The target was IscU from Thermotoga maritima, a scaffold protein on which iron-sulfur clusters are assembled. The site comprised its N-terminal segment and a neighbouring surface of helices, loops and a strand.

Target sequence: MVFKMMYSEAILDYANSKKFRGKLDDATVIEEGKNISCGDEITLYLKVEDGVVKDAKFEGMGCVISQASASLMLERIIGERVEEIFSLIEEAEKMSRGENFDEGKLKNVTLMSDIKNYPARVKCFILAWKTLKEALKKISRP

Starting minibinder, 66 residues: NFDVPALLARIRALMADGGASRQALKDMAEEGRRFFDYEVYEMTREQIDEFTDVMDELFEKIEAMQ

All structures and changes in binding were computed, and none was checked by experiment. The starting binder could not be placed reliably on the target. Each design was made from, and compared with, the best so far, called the parent. Substitutions always refer to the binder.

## Design 1: Thr52→Tyr

Thr52→Tyr, in helix 3, slightly improved predicted binding and was carried forward. The binder now took a defined position, with Tyr52 lying against target Phe3, Lys4 and Tyr7 and hydrogen bonding to the backbone of the last. The added surface may have helped to settle it.

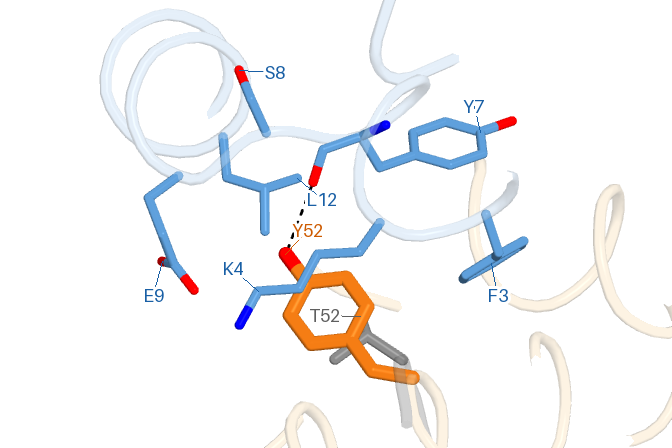
Thr52→Tyr, with the old side chain in gray, the new one in orange and target residues, including Phe3, Lys4 and Tyr7, in blue. Here and below, any dashes link polar atoms that lie close in one sampled model; the text counts only contacts that most of the models share.

## Design 2: Tyr38→Met

With Tyr38→Met in helix 2, the design ranked slightly worse and was set aside. The tyrosine had hydrogen bonded to target Asp40 and rested on target Gly62 and Cys63. Methionine cannot donate that bond, which may explain why the binder's placement became uncertain.

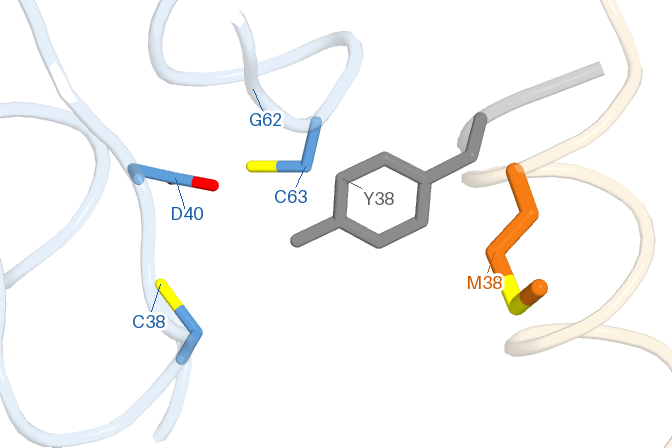
Tyr38→Met beside target Cys38, Asp40, Gly62 and Cys63.

## Design 3: Tyr52→Ala

Tyr52→Ala was predicted to be advantageous and gave the new parent. Alanine still touched target Phe3 and Lys4, though not Tyr7, and binder Asp53 gained a salt bridge to target Lys4. The improvement came despite binder Arg33 and Asp37 losing some contacts. A small side chain perhaps let helix 3 sit more comfortably against the target.

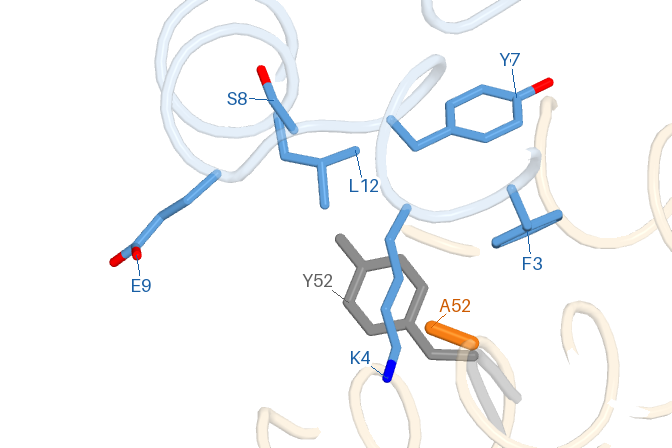
Tyr52→Ala near target Phe3, Lys4 and Tyr7.

## Design 4: Asp37→Phe, Tyr38→Leu, Ala52→Val

Together, Asp37→Phe, Tyr38→Leu and Ala52→Val greatly reduced predicted binding, so the parent stayed. No reliable binding mode remained. In the parent, Asp37 of helix 2 had formed a salt bridge with target Arg121 and hydrogen bonds to target Tyr7 and the Val64 backbone. Phenylalanine offers none of these, leucine lacks the tyrosine hydroxyl, and valine adds branching near the backbone, but their effects could not be separated here.

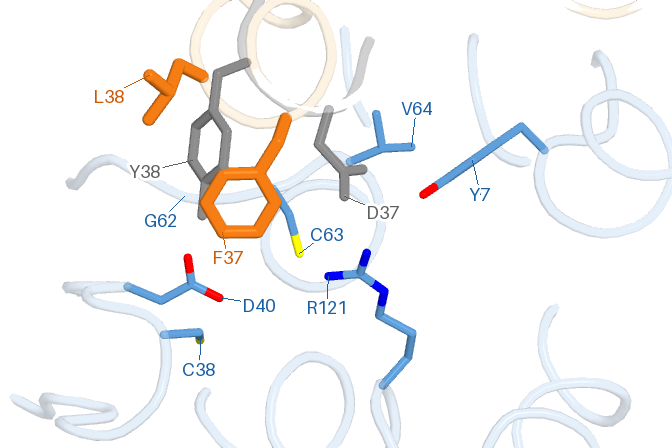
Asp37→Phe and Tyr38→Leu among target Tyr7, Asp40, Cys63, Val64 and Arg121.

## Design 5: Phe36→Tyr

Phe36→Tyr, in helix 2, was expected to hurt and was not kept. Either ring lay against target Phe3, Tyr7 and Leu12. Elsewhere, helix 2 gained contacts while binder Asp56 lost a hydrogen bond to the backbone of target Met1. These shifts did not clearly explain the result, though burying a hydroxyl in a largely nonpolar patch may have been costly.

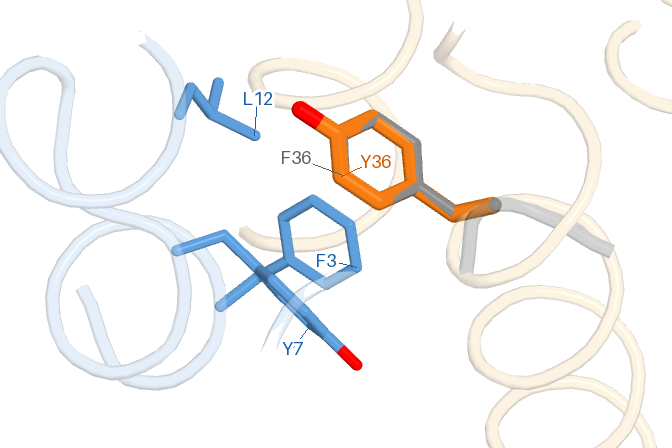
Phe36→Tyr with target Phe3, Tyr7 and Leu12.

## Design 6: Tyr41→Phe, Arg45→Lys, Phe59→Tyr

The design combining Tyr41→Phe, Arg45→Lys and Phe59→Tyr was predicted to bind better, and all three were carried forward. In helix 2, Phe41 kept the contacts with target Ala15 and Asn16 and added Leu12, a suitable partner for a nonpolar ring. In helix 3, Arg45 had only grazed target Glu9 and Lys45 found no lasting partner, while Tyr59 stayed on target Val2 and Phe3. The added nonpolar contact was a plausible cause, but no substitution was isolated.

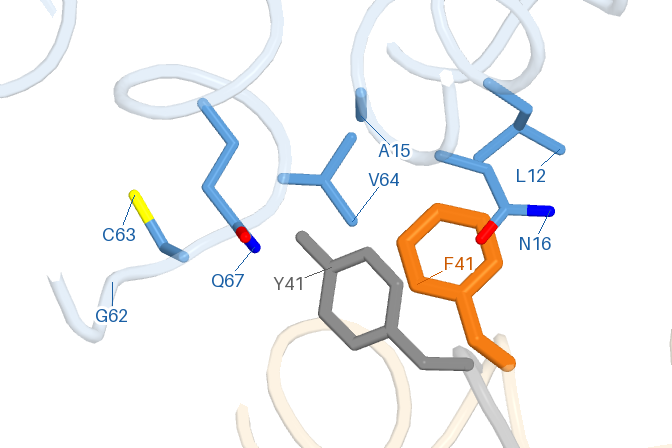
Tyr41→Phe near target Leu12, Ala15, Asn16 and Val64.

## Design 7: Asp37→Phe

On its own, Asp37→Phe ranked far worse and was discarded. The binder again lacked a dependable position. The aspartate had linked target Tyr7, Val64 and Arg121, and a bulky, uncharged ring presumably left their hydrogen bond donors unsatisfied.

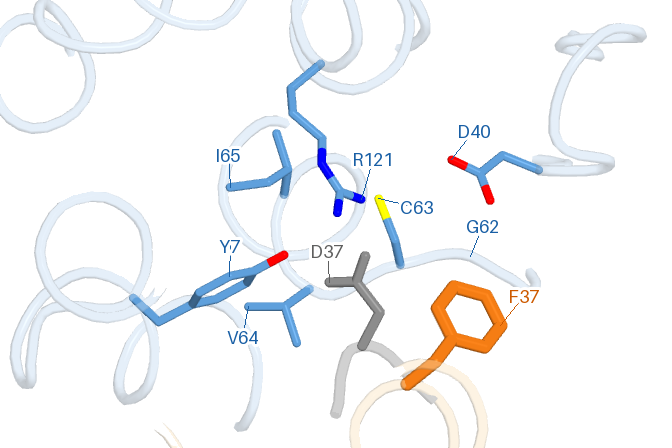
Asp37→Phe beside target Tyr7, Cys63, Val64 and Arg121.

## Design 8: Asp56→Gly

Asp56→Gly, in helix 3, was predicted to be severely damaging, and the parent was retained. Asp56 had touched target Met1 and Phe3 and hydrogen bonded along the target backbone from Met1 to Lys4. With glycine, the complex could not be modelled confidently. A carboxylate suits the exposed amide groups at the start of a helix, so the substitution probably removed a cap, and glycine may also have loosened the binder's own helix.

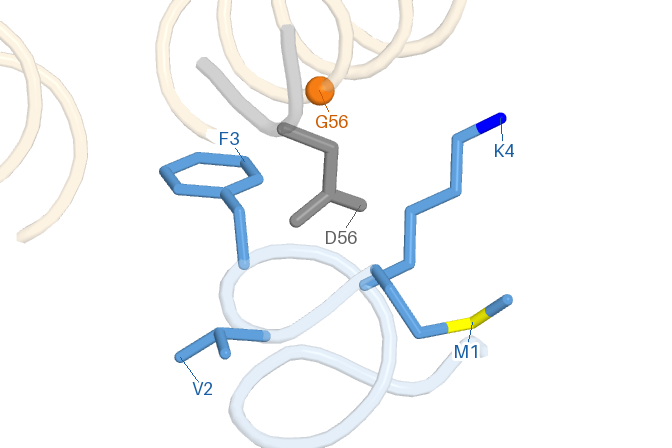
Asp56→Gly with target Met1, Val2, Phe3 and Lys4.

## Design 9: Arg33→Val

Arg33→Val, in helix 2, was expected to help slightly and entered the parent. The arginine had leaned on target Tyr7 and Arg121, bringing positive charges close together. Valine met target Phe3 instead, so the gain may have come from exchanging repulsion for a nonpolar contact.

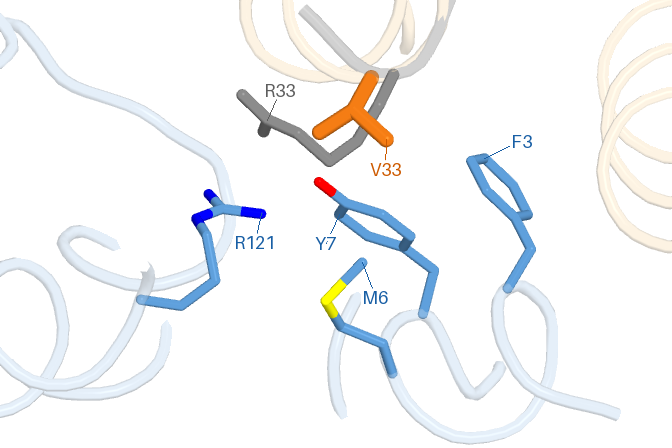
Arg33→Val near target Phe3, Met6, Tyr7 and Arg121.

## Design 10: Tyr38→Arg

Predicted binding was reduced by Tyr38→Arg, and tyrosine stayed. Although arginine could in principle pair with target Asp40, it made no persistent contact, giving up both the hydrogen bond and the packing against target Gly62 and Cys63. New contacts elsewhere, including a salt bridge from binder Glu30 to target Arg121, evidently did not compensate.

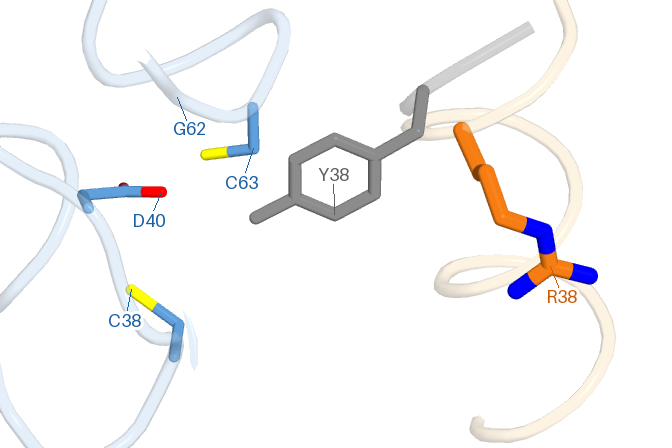
Tyr38→Arg beside target Cys38, Asp40, Gly62 and Cys63.

## Design 11: Asp37→Glu, Phe41→Met, Asp49→Glu

The combination of Asp37→Glu, Phe41→Met and Asp49→Glu ranked far worse and was dropped. Glu37 preserved the aspartate's interactions, Met41 lost target Leu12, and position 49 in helix 3 had no stable partner before or after. New salt bridges even appeared elsewhere, so the contacts explained the size of the loss poorly. Strain in the longer glutamate and removal of the ring were both possible causes.

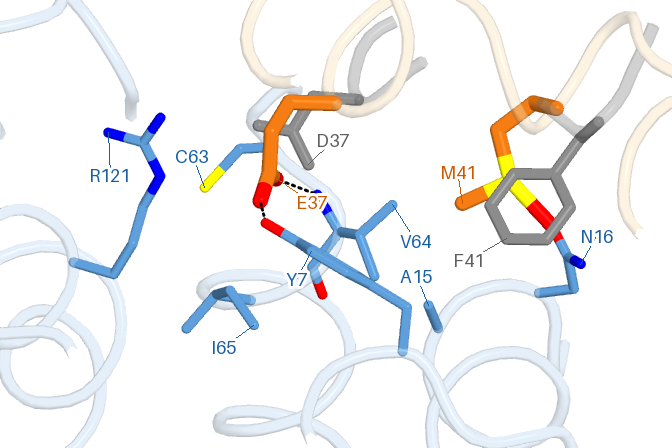
Asp37→Glu and Phe41→Met among target Tyr7, Ala15, Asn16, Val64 and Arg121.

## Design 12: Tyr59→Phe

The reversion Tyr59→Phe left predicted binding essentially unchanged, and the parent kept tyrosine. Both rings covered target Val2 and Phe3, so the hydroxyl seemed dispensable. This suggested that the gain in design 6 had come from position 41, position 45 or both.

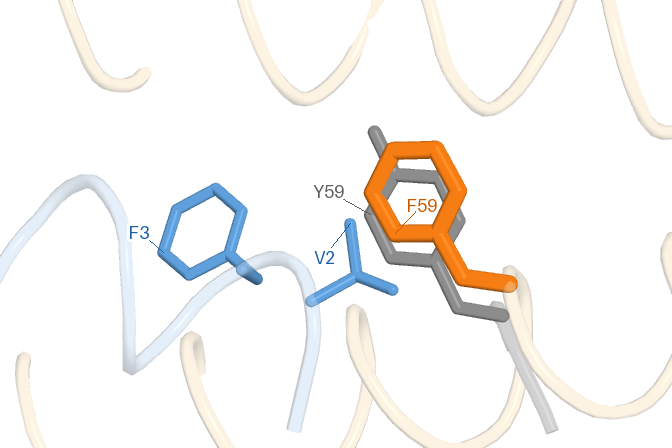
Tyr59→Phe with target Val2 and Phe3.

## Design 13: Phe41→Ala

The Phe41→Ala design was predicted to bind worse and was not adopted. The ring had spanned target Leu12, Ala15 and Asn16, whereas alanine maintained no contact with the target. A methyl group was probably too short to reach that helix, although hydrogen bonds from binder Asp37 and Asp56 also shifted.

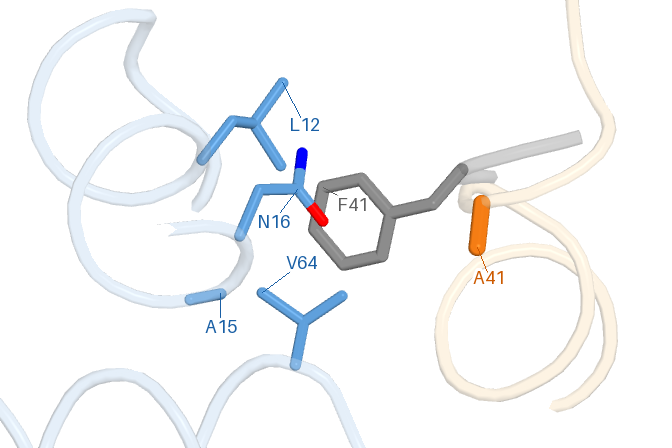
Phe41→Ala near target Leu12, Ala15, Asn16 and Val64.

## Design 14: Ala52→Ser

Ala52→Ser was predicted to be tolerated, with no clear gain, so alanine remained. Serine touched target Phe3 and Lys4 just as alanine had. Small size appeared to matter more here than polarity.

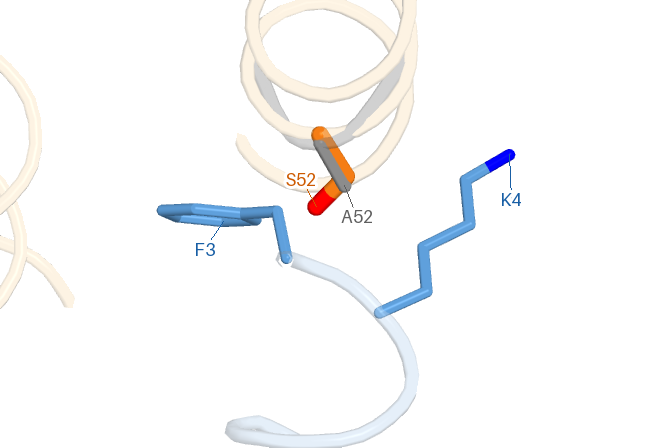
Ala52→Ser beside target Phe3 and Lys4.

## Design 15: Ala52→Trp, Asp56→Met, Tyr59→Val

Ala52→Trp, Asp56→Met and Tyr59→Val were together expected to hurt greatly, and none was kept. All three positions had faced the target's N-terminal segment, and the altered binder found no convincing placement. Loss of the Asp56 hydrogen bonds echoed design 8, but crowding at position 52 or the missing ring at 59 could also have contributed.

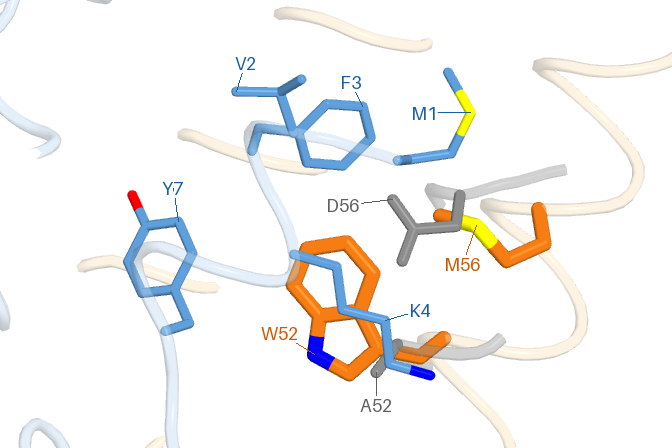
Asp56→Met and Ala52→Trp with target Met1, Val2, Phe3, Lys4 and Tyr7.

## Design 16: Phe41→Leu, Ala52→Met, Met55→Leu

With Phe41→Leu, Ala52→Met and Met55→Leu, the design ranked far worse and the parent stood. Leu41 exchanged target Leu12 for Val64, Met52 added target Tyr7, and Leu55 in helix 3 stayed on target Phe3. Binder Phe36 also lost target Leu12, while binder Asp37 lost target Cys63 and bonded to target Val64 through its backbone instead of its side chain. The substitutions may jointly have displaced helix 2, but none could be singled out.

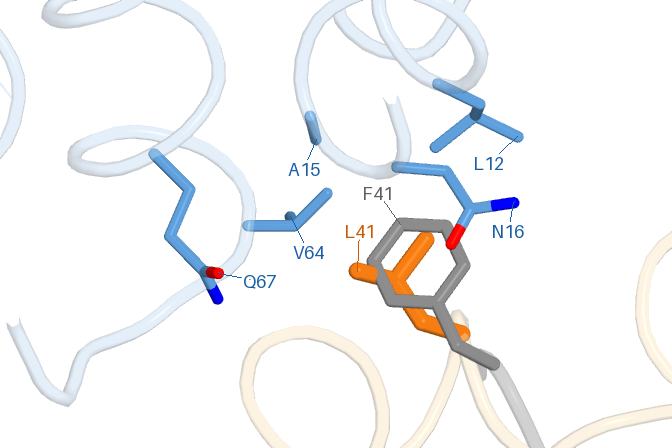
Phe41→Leu near target Leu12, Ala15, Asn16 and Val64.

## What the predictions favored

Design 9 was the best overall, carrying Arg33→Val, Tyr41→Phe, Arg45→Lys, Thr52→Ala and Phe59→Tyr. It was predicted to bind far better than the start, with moderate confidence in the modelled interface.

Final sequence: NFDVPALLARIRALMADGGASRQALKDMAEEGVRFFDYEVFEMTKEQIDEFADVMDELYEKIEAMQ

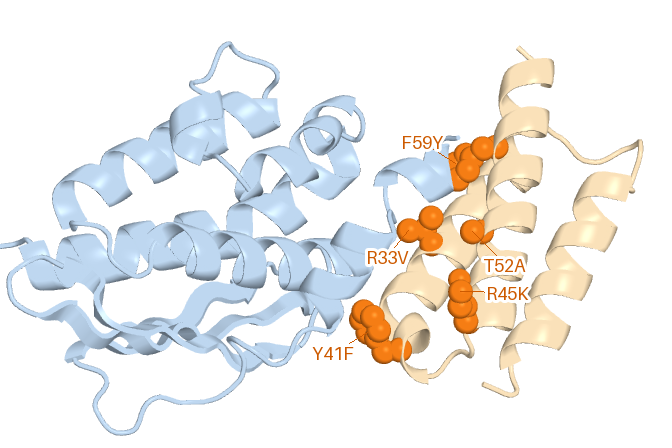
The final complex, with the target in pale blue, the binder in pale orange and side chains that differ from the start as orange spheres.

The predictions favored aspartates as the binder's polar anchors: Asp37 among target Tyr7, Val64 and Arg121, and Asp56 against the target's N-terminal backbone. Around them they favored aromatic side chains, with Phe36 on target Phe3, Tyr7 and Leu12, Tyr38 bonding to target Asp40, and Phe41 across target Leu12, Ala15 and Asn16. Binder Val33, Phe51, Met55 and either phenylalanine or tyrosine at 59 added nonpolar cover around target Phe3. Alanine or serine suited position 52, next to the salt bridge from binder Asp53 to target Lys4.

The predictions most strongly disfavored losing either anchoring carboxylate. They also argued against adding a hydroxyl at 36, replacing Tyr38 with methionine or arginine, trimming 41 to alanine, placing bulk at 52 and, more mildly, keeping a positive charge at 33 beside target Arg121.